Researcher: The surface to be covered is a mostly helical face, edged by strand and loop, on an ATP-binding protein from Actinomycetes.

The target sequence is MKVHDTIRLPFVASTPGVARTRLAAFLTVNRASNEVIDNALIVISEMIANAVCHGVPTSDGTIEISWAINGTLLELSVYDAGKGGSLKPIDFDEDSLSGRGLSIINRVADRWWVDMSTGTRVNAELGLSPR

The starting binder, a 72-residue minibinder, is DEYEKFVKKYSKEQLKIMIKALSSWIEDTIEEIEELKANIDSDEDIEELEYLKENLAEYKEFKKAAEEYLNQ

Backbone model:
């Protein structure tokens, strides 16, 4: 069963807080464990922070944030209008200090990838555990 | 206002679950803020405090919207 939501929020540093709250509520009503919720909030916060820091807002000044439960997987997505190449391995290889957000995503998410075909879309997958 | 639209996507039973969770998160965040304020020592601590305050404000706004909708 697939359940999803997509939201558009201002392209500002305070956006992670709003996104975390909505994602936590979404996961709570879908009976995700506290561990999954905590990990998802870490990942989405870092994905948004990286987009705001390194990306470009869409034409209406926003960032697009999506999440979906697809079977036993939680899929997270953050899209900005930045041109391809702005999110590079170099960004998280810069003495790992400047790449803290991407390093966190890599450790917490089961997998992550970037689609640069029409902008920059960072995607992450986390496993769900049924209770 | 954004929470007002968001809460309408959920059943009354789901909203009760959310309100219980939000209440717990509010309580925990207040405790974390108080502990951090007592021990603030660095720029990282200041950033953490602002992060916690942002979370607290969002939790309270969401809870209020959910409660208002549930009571309709």
């Amino acid at each position: 069963m697939k359940v999803h939501d997509t939201i558009r929020l201002p392209f500002v540093a305070s956006t992670p807080g709003v996104a975390r709250t909505r994602l936590a509520a979404f996961l709570t009503v879908n009976r995700a464990s506290n561990e999954v919720i905590d990990n998802a909030l870490i990942v989405i916060s870092e994905m948004i922070a990286n987009a705001v820091c390194h990306g470009v807002p869409t034409s209406d000044g926003t960032i697009e944030i999506s999440w979906a439960i697809n079977g036993t997987l939680l899929e997270l997505s953050v899209y900005d209008a930045g041109k391809g190449g702005s999110l590079k391995p170099i960004d998280f290889d810069e003495d790992s200090l400047s790449g803290r957000g991407l390093s966190i995503i890599n450790r917490v998410a089961d997998r992550w990838w970037v689609d640069m075909s029409t902008g920059t879309r960072v995607n992450a997958e986390l496993g769900l555990s049924p209770r | 206002d954004e929470y007002e639209k968001f809460v309408k996507k959920y059943s009354k039973e789901q909203l009760k679950i959310m309100i219980k969770a939000l209440s717990s998160w509010i309580e925990d965040t207040i405790e974390e803020i108080e502990e951090l304020k007592a021990n603030i020592d660095s720029d990282e601590d200041i950033e953490e405090l602002e992060y916690l305050k942002e979370n607290l404000a969002e939790y309270k706004e969401f809870k209020k919207a959910a409660e208002e909708y549930l009571n309709q």

Modeller: All the structures and binding effects here are predictions, drawn from modelled interfaces rather than measurements. The starting binder has no reliable placement on the target.

Researcher: Take E2Y near the binder's N-terminus, W25R in helix 2 and E54D in helix 3. Is that variant a downgrade?

Modeller: No, a predicted upgrade, and it becomes the working design. The binder now docks convincingly. Y2 lies against target L9, P10 and V18, a nonpolar patch that suits a ring. R25 hydrogen-bonds to target N34 and forms a salt bridge with D38, while D54 pairs with target R20. The mutations arrive together, so none takes sole credit.

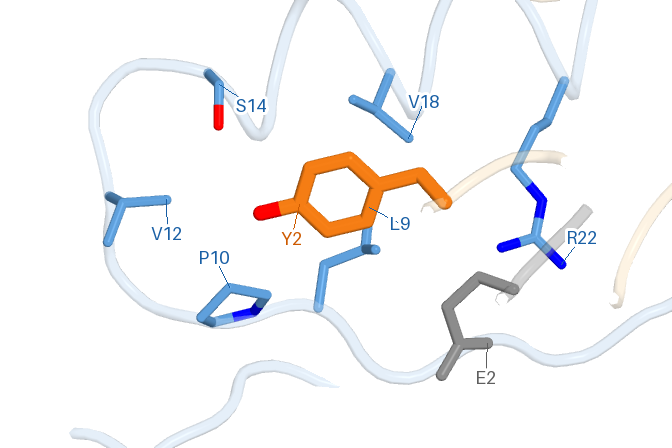
E2Y beside target L9, P10 and V18, with the old side chain gray, the new one orange and target residues blue. In every panel, a dashed line is a polar contact in that particular model; the text goes by what most predictions agree on, which may be fewer bonds.

Researcher: Does binding get worse or better with Y10M, Y51Q and F62Y?

Modeller: Far worse, most likely. Y10, in a loop, rests on target V29. In helix 3, Y51 packs against target R20, and F62 against T21 and A25. With two rings removed and the third made more polar, no dependable pose remains.

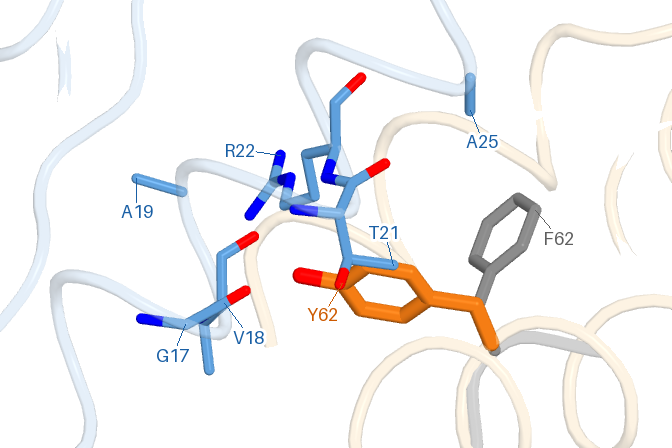
F62Y laid onto the earlier pose, near target T21 and A25.

Researcher: Are E47G, N55Q and Y59R, all in helix 3, bad news?

Modeller: Yes, predicted binding suffers badly, and the docking becomes uncertain. E47 only grazes target S98, but N55 hydrogen-bonds to R20 and Y59 covers T21. Glycine may loosen the helix, glutamine may overreach, or arginine may repel target R20; these possibilities can't be separated.

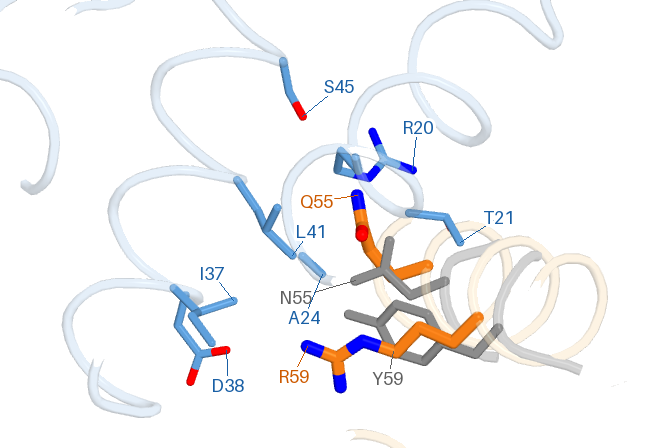
Y59R and N55Q laid onto the earlier pose, near target R20 and T21.

Researcher: Should R25Q alone count as a downgrade?

Modeller: Yes, a large predicted downgrade, with no settled pose. Glutamine could still hydrogen-bond, but it is shorter and neutral. That suggests arginine's reach to target N34 and its salt bridge with D38 help anchor the binder.

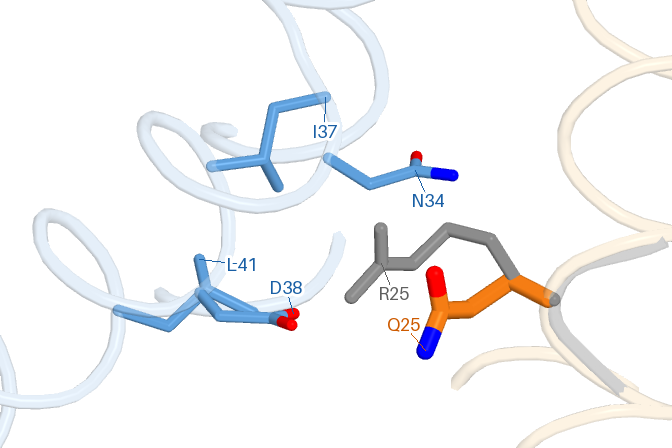
R25Q laid onto the earlier pose, facing target N34 and D38.

Researcher: Which way does binding go with F6W, Y51M and E58S?

Modeller: Down, most likely. In the working design, F6 in helix 1 leans on target R22, Y51 on R20, and E58 in helix 3 on G17 and T21. The variant enlarges one ring, removes another and shortens a side chain, and its placement is no longer trustworthy.

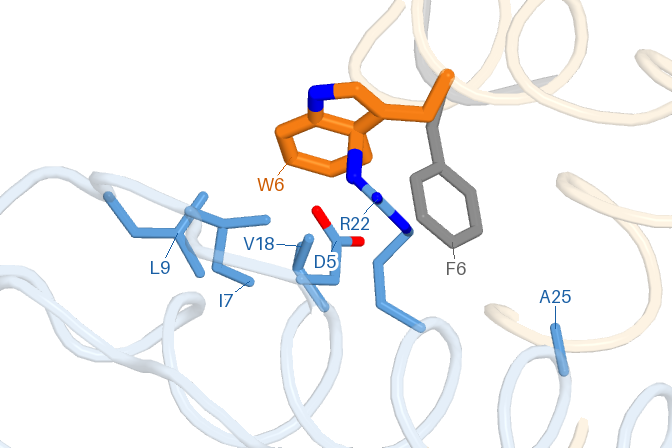
F6W near target V18, R22 and A25.

Researcher: Is Y59F bad news for binding?

Modeller: No, good news: predicted binding rises, so we keep it. The ring still covers target T21, and the binder's R25 gains packing against target I37. Perhaps the hydroxyl is a burden in this partly nonpolar spot.

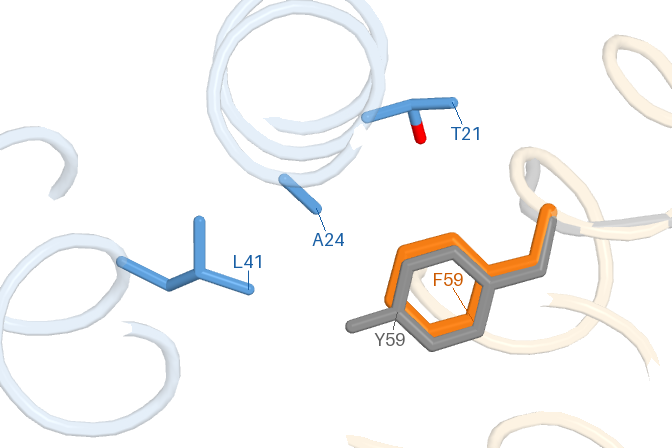
Y59F beside target T21, A24 and L41.

Researcher: Is the same swap in helix 1, Y3F, a step down?

Modeller: Yes, a steep one in the prediction. Both rings pack against target V18, T21 and R22, so the contacts don't explain it. The hydroxyl appears to matter here, although it has no identified partner.

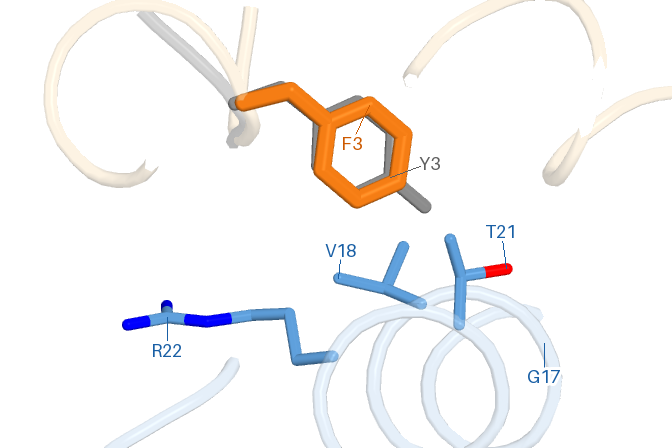
Y3F against target V18, T21 and R22.

Researcher: Worse or better with Y51M by itself?

Modeller: Much worse, most likely. Tyrosine packs against target R20, whereas methionine hardly reaches it. A flat ring probably offers arginine a broad surface that a thin, flexible chain cannot.

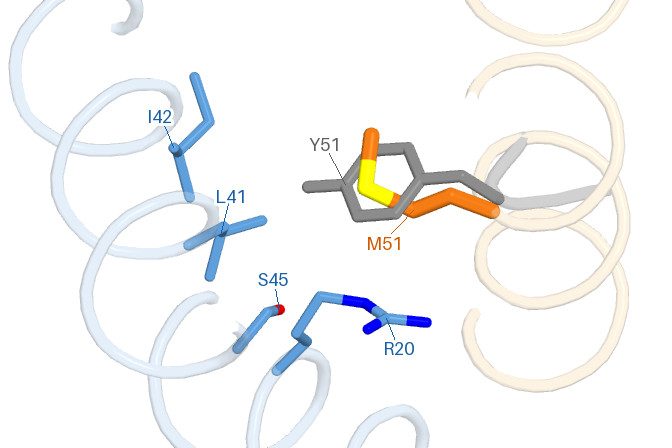
Y51M near target R20, L41 and I42.

Researcher: Does R25E spell trouble?

Modeller: Yes, binding is expected to suffer heavily. R25 bonds to the backbone of target N34, packs on I37 and pairs with D38. Glutamate would put negative charge beside that aspartate, and the variant finds no convincing pose. Since neutral glutamine also fares badly, losing arginine seems damaging even without repulsion.

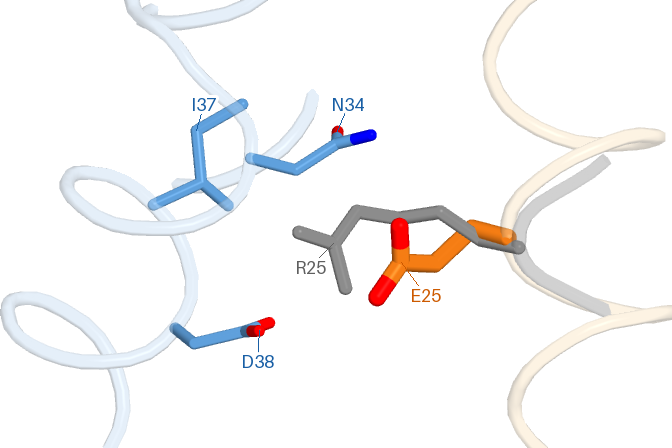
R25E laid onto the earlier pose, facing target N34, I37 and D38.

Researcher: Would F6Y, E58N and F59V be a downgrade?

Modeller: Yes, a predicted downgrade, and the binder docks differently. Position 6 moves from target R22 and A25 to T28. Position 58 leaves target G17 and merely brushes V29 and R31, while 59 shifts from T21 to V29. The smaller helix 3 side chains may hold the original arrangement less well.

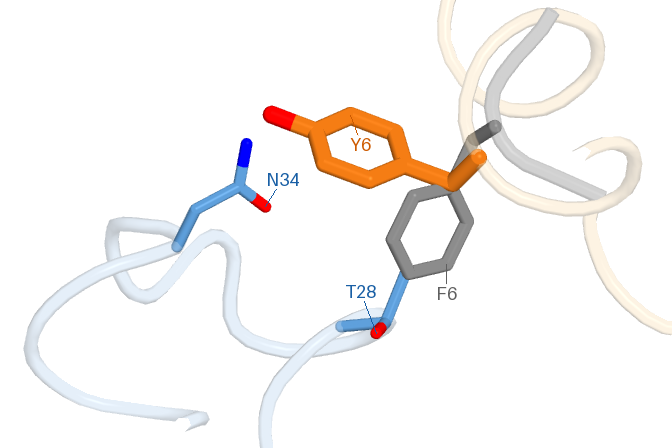
F6Y near target T28 and N34, with the old binder laid onto the new pose.

Researcher: Does binding fall or rise with E61K and F62L in helix 3?

Modeller: It most likely rises, and both mutations join the working design. Position 61 has no lasting target contact either way. L62 keeps target T21 but gives up A25, and the binder's E58 picks up T21. Leucine may let the helix settle more comfortably, though the charge reversal could also contribute.

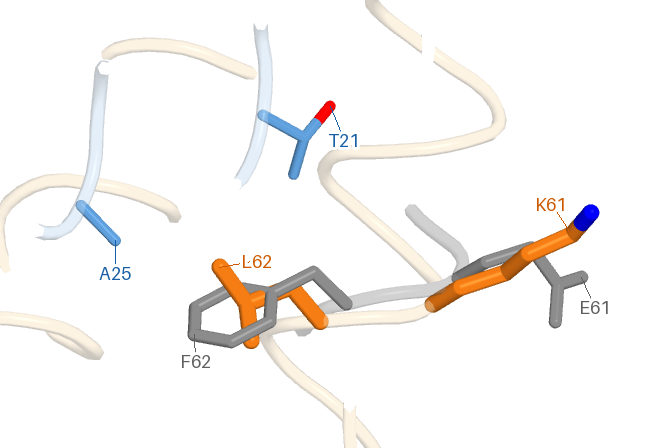
F62L and E61K, with target T21 and A25.

Researcher: Is the pair Y3E and F59H bad news?

Modeller: Yes, modelled binding suffers. E3 gives up the ring's packing on target V18 and T21 and only skims R22. H59 stays on target T21 and adds a hydrogen bond. Elsewhere, binder K9 gains packing on target D5 and eases away from R22, and E58 reaches V18, but Y2 loses V18 and R25 loses I37. The gains apparently don't cover the lost packing.

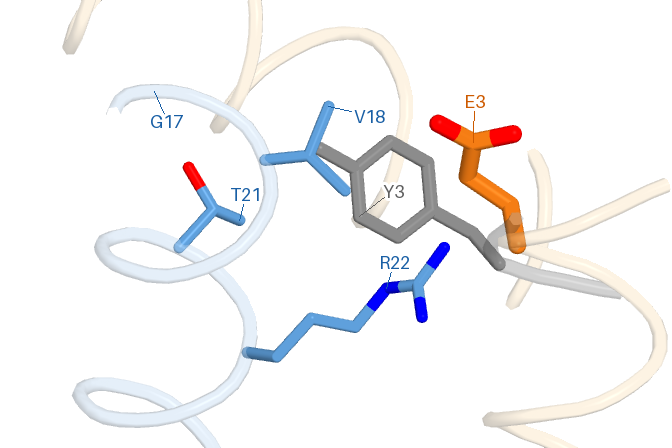
Y3E beside target V18, T21 and R22.

Researcher: Is a variant with F6H, M18L and Y51F a step backward?

Modeller: Yes, according to the prediction. H6 keeps target R22 and hydrogen-bonds to it, but loses A25. In helix 2, L18 keeps target A25 and trades V29 for T28, which the binder's A21 stops touching. F51 still packs on target R20. Again a new hydrogen bond accompanies a poorer result, with no single mutation clearly responsible.

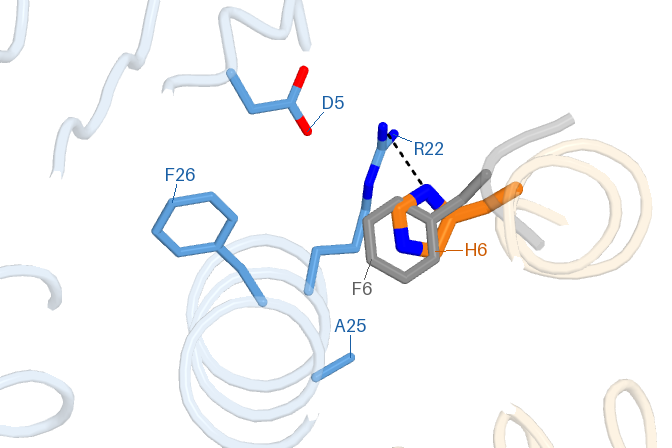
F6H near target R22, A25 and F26.

Researcher: What about K9P in helix 1, worse or better?

Modeller: Far worse, most likely. K9 forms a salt bridge with target D5 but also sits near the positive R22. With proline there is no credible pose, plausibly because it disrupts the helix carrying the binder's Y3 and F6.

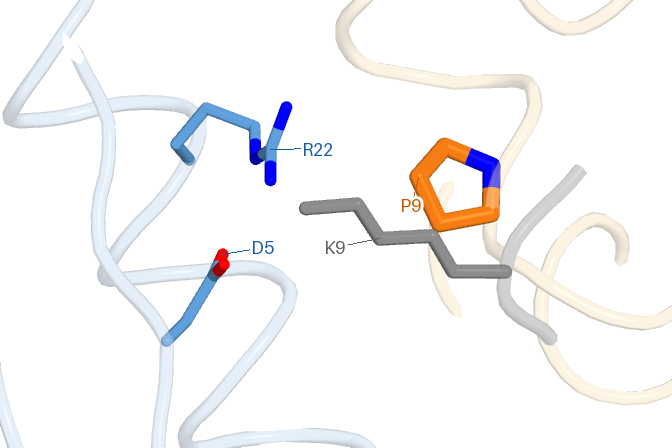
K9P with target D5 and R22.

Researcher: Is K9Q bad news?

Modeller: No, good news: computed binding improves, and Q9 is carried forward. It loses the salt bridge with target D5, sheds the repulsion from R22 and hydrogen-bonds to target K2. A neutral, helix-friendly side chain seems to suit these mixed charges. It also suggests that proline's problem is more than a lost salt bridge.

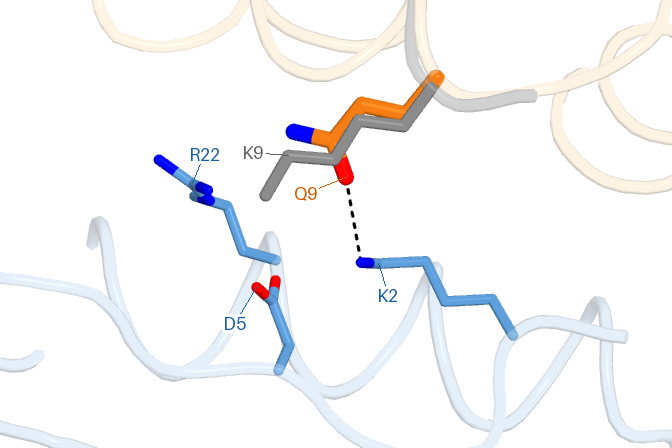
Q9, from the K9Q mutation, among target K2, D5 and R22.

Researcher: Should E47M be considered a downgrade?

Modeller: No, essentially a lateral move in the prediction, so the working design stays unchanged. E47 only brushes target S96 and L97, and methionine makes no persistent contact. Binder Q9 and Y10 gain packing on target K2, to no evident benefit.

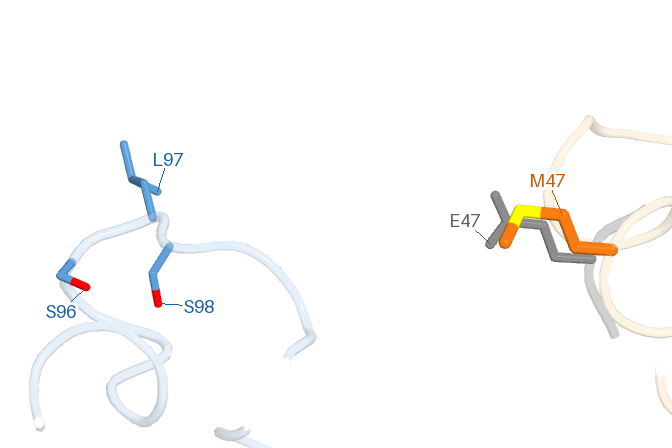
E47M near target S96, L97 and S98.

Researcher: And is binding worse or better with E47S, L52N and A57V in helix 3?

Modeller: Better, most likely, and all are kept. None of the new side chains touches the target consistently, and the binder's D54 even loses its salt bridge with target R20. The contacts leave this gain unexplained.

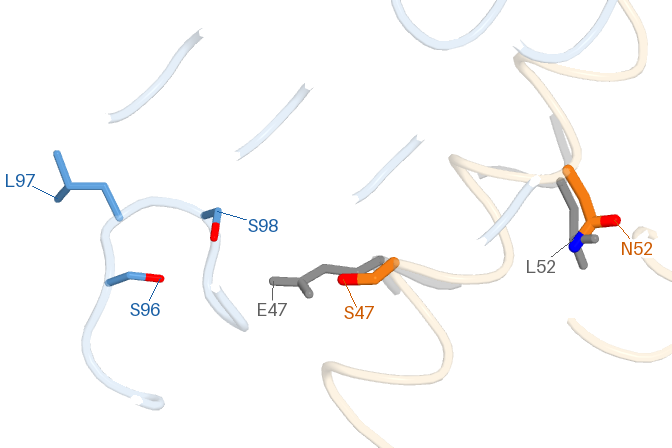
E47S and L52N, with target S96, L97 and S98.

Researcher: Are Y3K, I17W and R25Q bad news for binding?

Modeller: Yes, predicted binding drops sharply, and the pose becomes unreliable. Lysine replaces the ring on target V18, T21 and R22, bringing like charge toward that arginine. Tryptophan adds bulk in helix 2, where I17 just grazes target T28. Glutamine removes the arginine held by target N34, I37 and D38, a mutation already very costly alone.

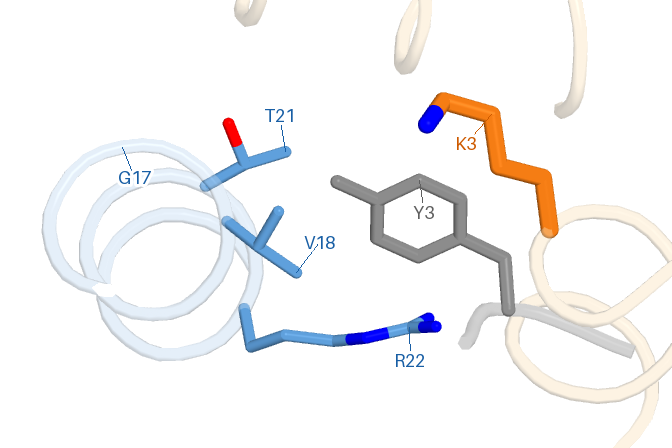
Y3K near target V18, T21 and R22.

Researcher: Which design comes out best overall?

Modeller: The one carrying E2Y, K9Q, W25R, E47S, L52N, E54D, A57V, Y59F, E61K and F62L. It has a confidently modelled interface and is predicted to bind far better than the start.

Its sequence is DYYEKFVKQYSKEQLKIMIKALSSRIEDTIEEIEELKANIDSDEDISELEYNKDNLVEFKKLKKAAEEYLNQ

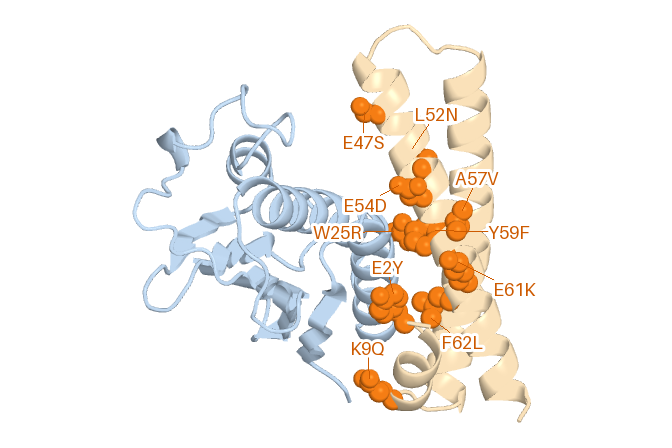
The final complex, with the target pale blue, the binder pale orange and the side chains that differ from the start as orange spheres.

Researcher: So what does this target want from a binder?

Modeller: The predictions favor broad packing along the target helix from G17 to V29. Binder Y2, Y3 and F6 supply rings around target L9, V18, T21, R22 and A25, and position 3 prefers tyrosine even to phenylalanine. Binder Y10, Q14, M18 and A21 cover the end around target T28 and V29. From helix 3, E58, F59 and L62 gather on target T21, with phenylalanine preferred to tyrosine at 59.

They also favor arginine at binder position 25 for target N34, I37 and D38, and tyrosine at 51 against target R20, which N55 hydrogen-bonds. Position 9 does best with neutral glutamine, while 47 is fairly forgiving.

What they disfavor is a neutral or acidic replacement for R25, proline in helix 1, and giving up the rings at 3 or 51. Variants that gain a hydrogen bond while losing packing also come out behind.